# Side-chain substitutions in a minibinder for a streptococcal NTF2 fold protein

The target was an NTF2 fold immunity protein domain-containing protein from Streptococcus.

Target sequence: MKINHFLNFSLDISETKERYLTEKNEEIIEELCQVLVEHSKIESDIFLKHQEINTYKKENNLPTHQTIPGEMELFDEFKEKLTPLAQKHLTDNCYKRGFSASFGSPGTYDFVLEPCRVKFIMKSKAKMFLEFSYGNDFWYHKQFIVKLTESDWKIDKISYRYGSNDDSLHVSRF

Starting binder sequence: LGPNEIAFRRKDVDKVYLALELVEEETGRPLWPSHGVQIDFEGDLMIVELPDPDDRERFKKYADELIRQ

Predicted complex (target, then binder):
């Protein structure tokens, strides 16, 4: 399986039917990872702008919690830059749940650029499940349901959980 | 509004940020602008998502007190 953009990727295919272990499906997984990489790039750019604002606050003895002109516009800029990515790669169901306005370091999807474990489950021709496990002892889990819509594969649902315990699974925004 | 989400008015953004800082100070863990918190804006609403229930309870207590004015 060729995943050229992601070093040290551990892929668990034990729950995927053999007929779905194809080069085409590998390319679809790689395309998903590229969507997450692009989100991570956009988020990093916004985070750096926010850090400049916080530096200005410190230099002028302003509290970090007190917003100043230009600060709230960063959230609008982040959403504006994410919008074309989301329109192209999310189903309508996923899109209507909204976009995360969080921008930080490490970023929301930076795990795709680091060593992580990926569980790939595909049991039908039109639906994939991917779970990324990352962080210390792989404590953090981000799950993606990816569906074939007409001729395009799109993210339909994003969920997260912490630890081995399934009772904390929560739907999240892109 | 999801189960881990709390909605505020945009006018209260400074108080919401301060509440997050107070939780960070109490717990010693960073939350904003990163992995412990997600924030979205929908018109006049500020939506804050905290997946950790203890952080969410602490945050809500601080935010409610700061906004009560």
């Amino acid at each position: 399986m060729k995943i050229n953009h992601f070093l040290n990727f551990s892929l668990d295919i034990s729950e995927t039917k053999e007929r779905y272990l194809t080069e085409k499906n590998e390319e679809i997984i790689e395309e998903l990872c590229q969507v997450l990489v692009e989100h991570s790039k956009i988020e990093s750019d916004i985070f750096l702008k926010h850090q400049e604002i916080n530096t200005y606050k410190k230099e002028n003895n302003l509290p970090t919690h007190q917003t100043i002109p230009g600060e709230m516009e960063l959230f609008d800029e982040f959403k504006e830059k994410l919008t074309p990515l989301a329109q192209k790669h999310l189903t309508d169901n996923c899109y209507k749940r909204g976009f995360s306005a969080s921008f930080g370091s490490p970023g929301t999807y930076d795990f795709v650029l680091e060593p992580c474990r990926v569980k790939f489950i595909m049991k039908s021709k039109a639906k994939m499940f991917l779970e990324f496990s990352y962080g210390n002892d792989f404590w953090y889990h981000k799950q993606f349901i990816v569906k074939l819509t007409e001729s395009d594969w799109k993210i339909d649902k994003i969920s997260y959980r912490y630890g081995s315990n399934d009772d904390s699974l929560h739907v999240s925004r892109f | 509004l999801g189960p881990n989400e709390i909605a505020f008015r945009r006018k209260d953004v400074d108080k919401v940020y301060l509440a997050l800082e107070l939780v960070e100070e109490e717990t010693g863990r960073p939350l904003w602008p990163s992995h412990g918190v997600q924030i979205d804006f929908e018109g006049d609403l500020m939506i804050v998502e905290l997946p950790d229930p203890d952080d969410r309870e602490r945050f809500k207590k601080y935010a409610d007190e700061l906004i009560r004015q």

All structures and binding effects described here were predicted by computation, and none was measured experimentally.

## Candidate 1: I47W

Binder Ile47, on the third strand, lay just within reach of target Arg173. With I47W, predicted binding was essentially unchanged. The tryptophan found no lasting partner, while elsewhere binder Trp32 gained a hydrogen bond to target Ser102 and binder Ile39 lost its backbone bond to target Ala101. The extra bulk apparently offered little, and the starting design remained the parent.

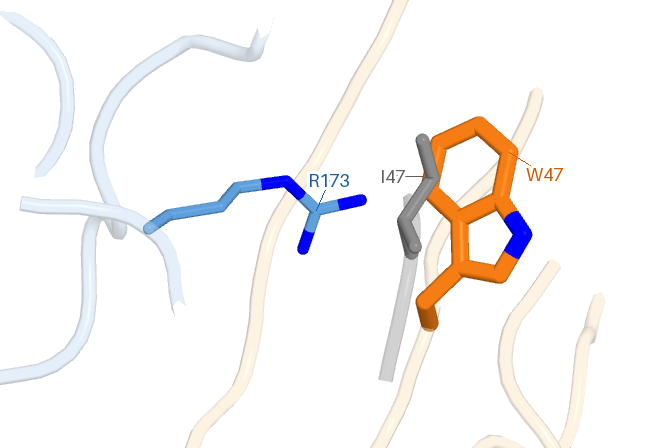
I47W beside target Arg173, with the old side chain in gray, the new one in orange and target residues in blue. In every panel, a dashed line is a polar contact in that particular model; some don't hold up in repeat predictions, and the text doesn't count them.

## Candidate 2: N4A

N4A shortened a binder loop residue that rested against target His170 and hydrogen-bonded to it. The candidate came out about level with the parent in the prediction and was not kept. Alanine only grazed target Tyr160 and His170, suggesting that the hydrogen bond had contributed little.

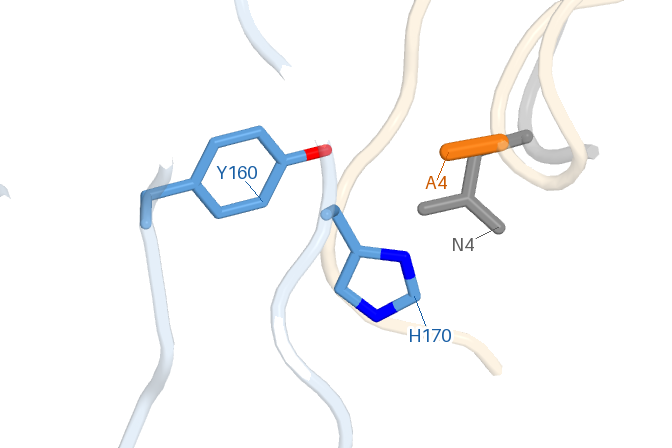
N4A with target Tyr160 and His170.

## Candidate 3: N4L

N4L replaced the same partner of target His170 with a branched hydrocarbon. This candidate was predicted to bind more weakly and was set aside. It could not be placed reliably on the target. Since alanine had been tolerated, leucine's bulky, nonpolar side chain was a likelier cause than the missing hydrogen bond.

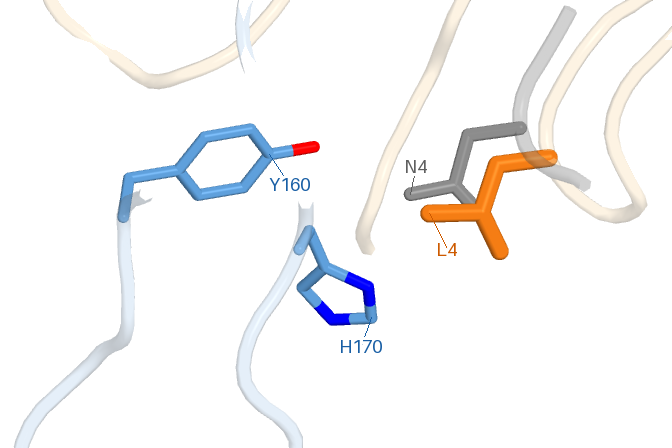
N4L with target Tyr160 and His170.

## Candidate 4: Q38R

Binder Gln38, on the second strand, made only glancing contact with target Ser100, Ser102, Thr108, Lys142, Ser172 and Arg173. Q38R was expected to enhance affinity greatly, and this candidate became the parent.

Arg38 hydrogen-bonded to target Ser100 and Thr108 and lay against Ser102. Its length and hydrogen-donating guanidinium group probably let it engage hydroxyls that glutamine had only approached. Binder Pro33 also gained contact with target His50 and a backbone hydrogen bond to target Ser105, although other interactions, including the bond from binder Asn4 to target His170, disappeared.

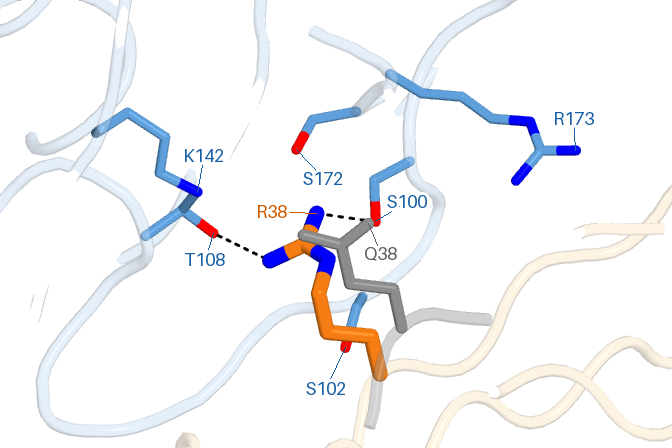
Q38R among target Ser100, Ser102, Thr108, Lys142, Ser172 and Arg173.

## Candidate 5: E21K and F41Y

E21K reversed the charge of a residue on the binder's first helix that hydrogen-bonded to target Thr64 and the His65 backbone. F41Y added a hydroxyl to a second-strand ring seated against target Met72 and Phe75. Together they came out far behind in the prediction and were discarded.

No dependable binding arrangement emerged. Lysine cannot accept hydrogen bonds as glutamate does, and a hydroxyl can be costly among nonpolar neighbors, so either substitution might have been responsible.

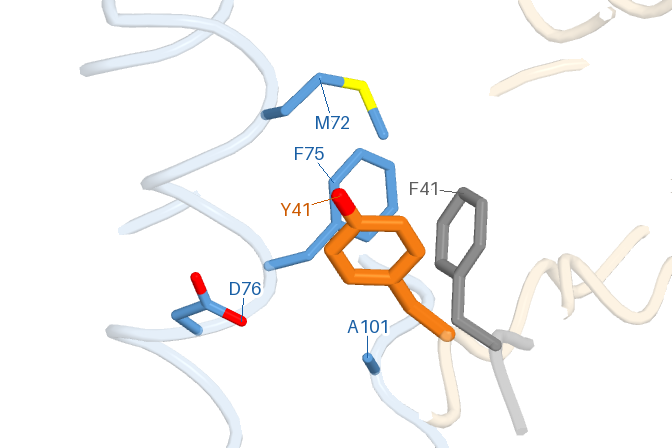
F41Y with target Met72, Phe75, Asp76 and Ala101.

## Candidate 6: R38L

R38L exchanged the binder arginine that contacted target Ser100, Ser102 and Thr108 for leucine. Predicted binding was sharply reduced, so arginine stayed. The candidate's position on the target was uncertain, but a shorter side chain unable to form hydrogen bonds was plausibly a poor match for this hydroxyl-rich patch.

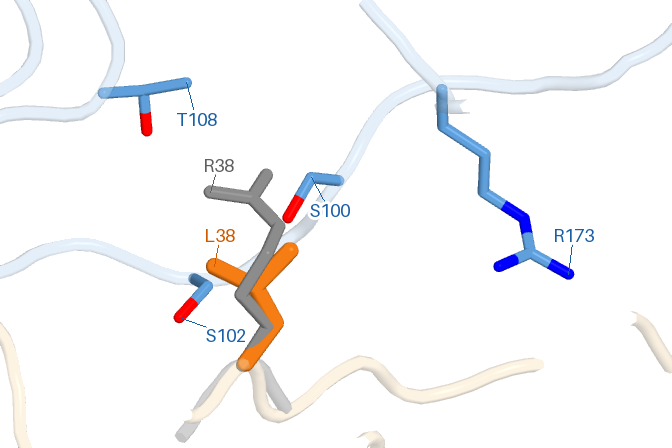
R38L superimposed on the parent's pose, with target Ser100, Ser102, Thr108 and Arg173.

## Candidate 7: D14S

Binder Asp14, on the first helix, touched target Gln66 and hydrogen-bonded to both the side chain and backbone of target Thr67. D14S was predicted to impair binding and was not retained.

Serine bonded to the backbone of target His65 and Thr67 but missed the threonine hydroxyl, which the longer carboxylate had probably suited better. Binder Pro33 and His35 also lost their respective contacts with target His50 and Pro106.

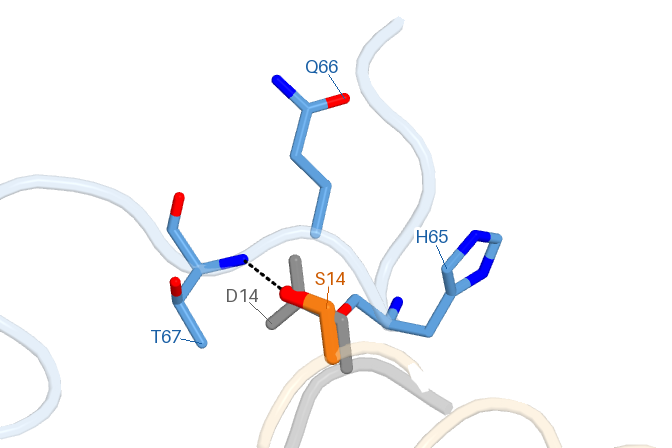
D14S with target His65, Gln66 and Thr67.

## Candidate 8: H35N and D40Y

H35N altered a binder loop residue lying against target Pro106. D40Y replaced a second-strand aspartate that hydrogen-bonded to target Ser100 and the Ala101 backbone and formed a salt bridge with target Arg173. The candidate was predicted to bind more tightly, and both substitutions joined Q38R in the parent.

Asn35 stayed against target Pro106, Tyr40 settled against target Ser100 and Arg173, and binder Pro51 gained contact with target Tyr160. The broad aromatic ring may have compensated for the lost polar interactions, but neither substitution was tested alone.

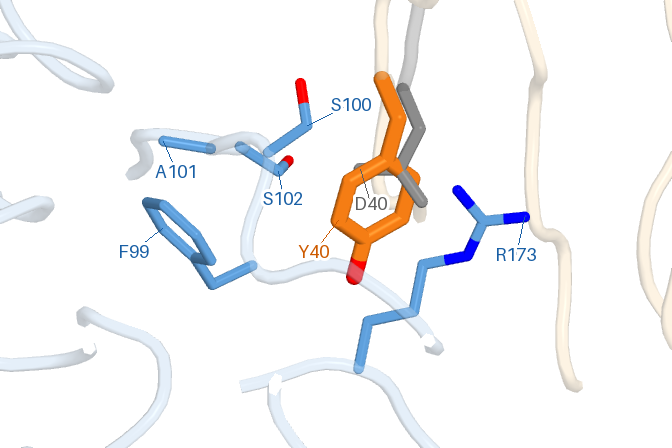
D40Y with target Phe99, Ser100, Ala101, Ser102 and Arg173.

## Candidate 9: E21R and R38L

E21R replaced the binder glutamate bonded to target Thr64 and His65, while R38L replaced an arginine that now rested against target Ser102. The pair was expected to reduce affinity severely and was dropped. The modelled complex was too uncertain to interpret. R38L had already caused a large predicted loss alone, so the effect of E21R could not be separated.

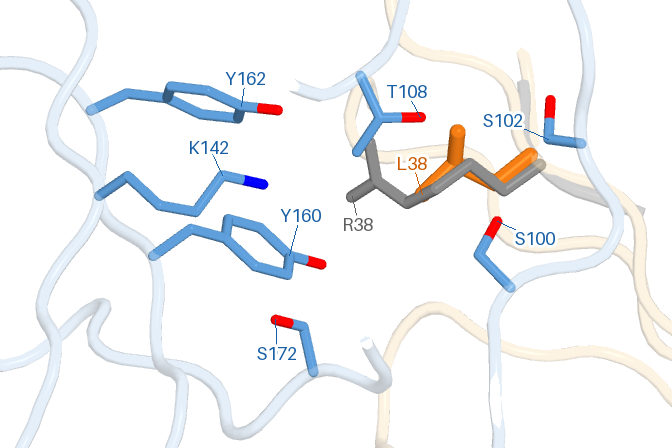
R38L with nearby target residues including Ser100, Ser102 and Thr108.

## Candidate 10: E65D

E65D shortened a residue on the binder's second helix that had no persistent contact with the target. In the prediction it came out behind the parent, which was retained. Asp65 likewise had no partner. Binder Trp32 replaced Pro33 against target His50, and binder Ile39 lost contact with target Phe75, but these indirect shifts did not clearly explain the result.

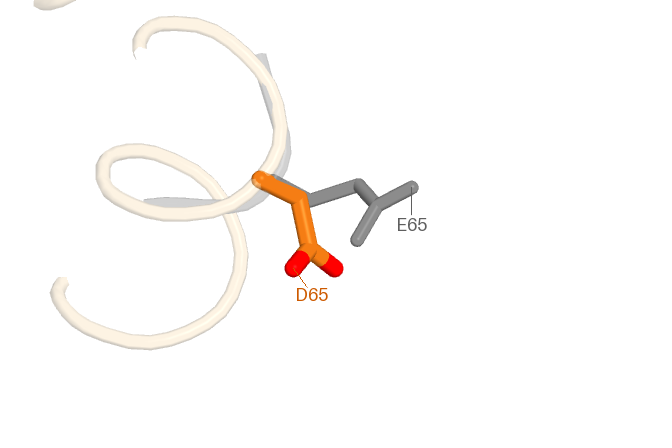
E65D, with no target residue near enough to be drawn.

## Candidate 11: S34N

Binder Ser34, in a loop, brushed target Gly104 and Ser105. S34N reduced predicted binding and was not carried forward. Asparagine lightly touched target Ser105 and Pro106, while neighboring binder Pro33 traded target His50 for Gly104. The larger side chain may have shifted the loop, although the cause remained unclear.

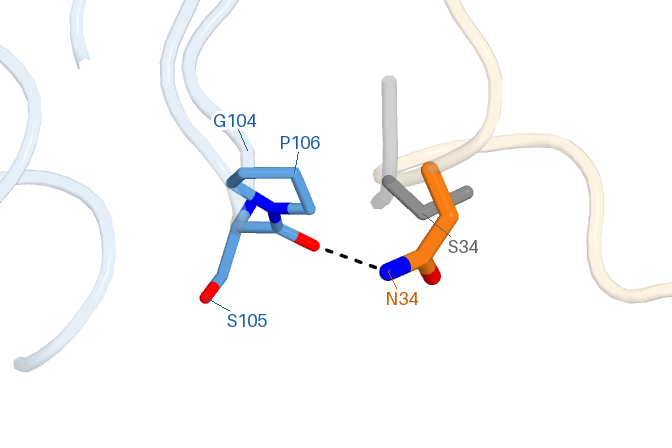
S34N with target Gly104, Ser105 and Pro106.

## Candidate 12: E5K and R38K

E5K reversed a charge on the binder's first strand that paired with target Arg173, and R38K shortened the basic residue beside target Ser102. Weaker binding was predicted, and the parent was kept.

The binder adopted a different pose, with Lys5 against target Phe47 and bonded through its backbone to target Ser105. Lys38 had no stable partner. Loss of either the salt bridge or the guanidinium group could have prompted the rearrangement.

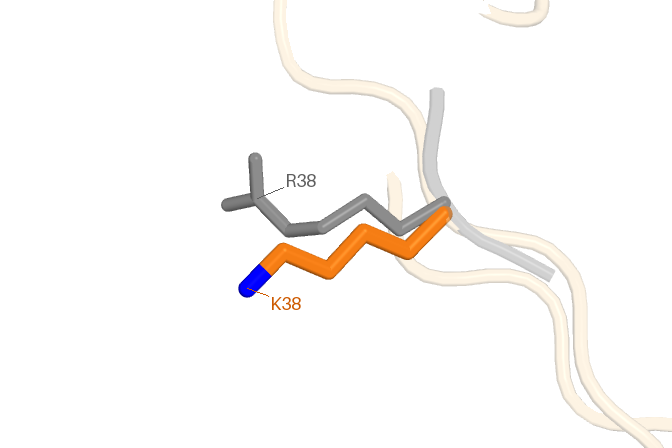
R38K, with the parent superimposed on the candidate's pose and no target residue near enough to be drawn.

## Candidate 13: E42Y

Binder Glu42, on the second strand, formed a salt bridge with target Arg173. E42Y was predicted to impair binding and was left out.

Tyrosine only skimmed target Arg97, Gly98, Phe99 and Arg173, and binder Arg38 lost contact with target Ser102. Unlike the tyrosine at binder position 40, this ring apparently gave up a charge pair without providing close packing of its own.

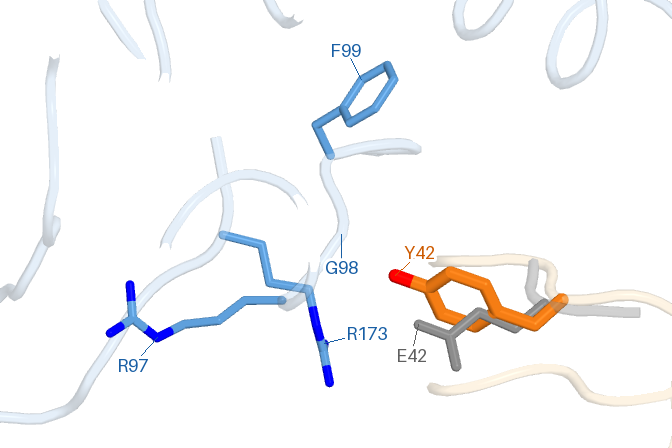
E42Y with target Arg97, Gly98, Phe99 and Arg173.

## Candidate 14: G36L

G36L added a side chain at a binder loop position that had made no sustained contact with the target. Predicted binding was improved, and the candidate became the parent.

Leu36 only grazed target Tyr140, but adjacent binder Asn35 gained hydrogen bonds to the backbone of target Pro106 and Gly107, while binder Trp32 lost contact with target Phe103. Because leucine allows fewer backbone conformations than glycine, it may have favored a loop shape suited to those bonds.

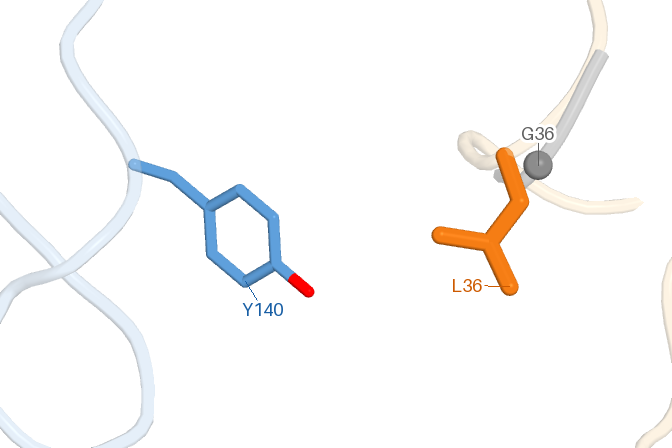
G36L with target Tyr140.

## Candidate 15: L18F

Binder Leu18, on the first helix, lay against target His65. With L18F, the candidate was predicted to bind far more weakly and was rejected. No reliable placement was obtained, so the cause was uncertain. The larger, rigid ring may have crowded the target loop held by binder Asp14 and Glu21.

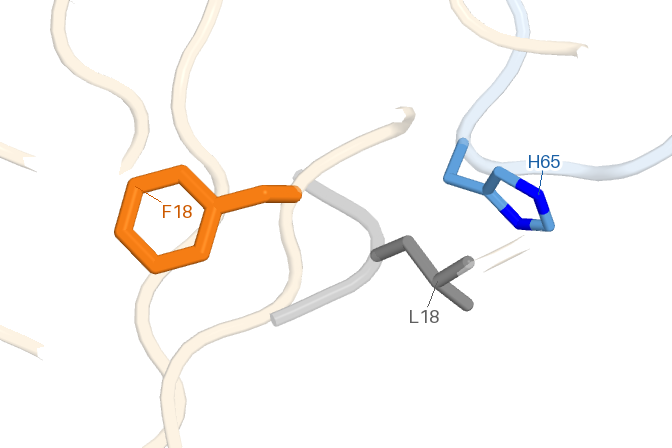
L18F with target His65.

## The resulting design and what the predictions favored

Candidate 14 was the best overall. It carried H35N, G36L, Q38R and D40Y, came out far ahead of the starting design in the prediction, and had a confidently modelled interface.

Final binder sequence: LGPNEIAFRRKDVDKVYLALELVEEETGRPLWPSNLVRIYFEGDLMIVELPDPDDRERFKKYADELIRQ

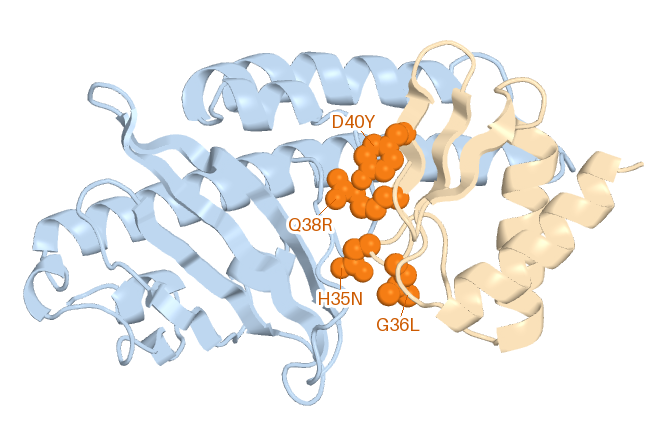
The final complex, with the target in pale blue, the binder in pale orange and the substituted side chains as orange spheres.

Against the target loop from Thr64 to Thr67, the predictions favored hydrogen-bonding carboxylates at binder positions 14 and 21 and leucine at 18, although Glu21 was never varied alone. Target Met72 and Phe75 were covered by hydrophobic binder residues Val13, Trp32, Ile39 and Phe41, while binder Glu49 and Pro51 met target Tyr160.

The clearest gain came from a long, polar arginine at binder position 38, which ended against target Thr108. Target Arg173 was best served by an acid at binder position 42 alongside Tyr40, which arrived together with Asn35. In the binder loop facing target Ser105 to Gly107, the predictions favored a small serine at 34 and leucine over glycine at 36.

Binder positions 4 and 47 tolerated alanine and tryptophan, respectively, without benefit. The predictions argued most strongly against leucine at 38 and phenylalanine at 18, and also against leucine at 4, serine at 14, asparagine at 34, tyrosine at 42 and aspartate at 65. Charge reversals at 5 and 21 were disfavored only as parts of paired substitutions.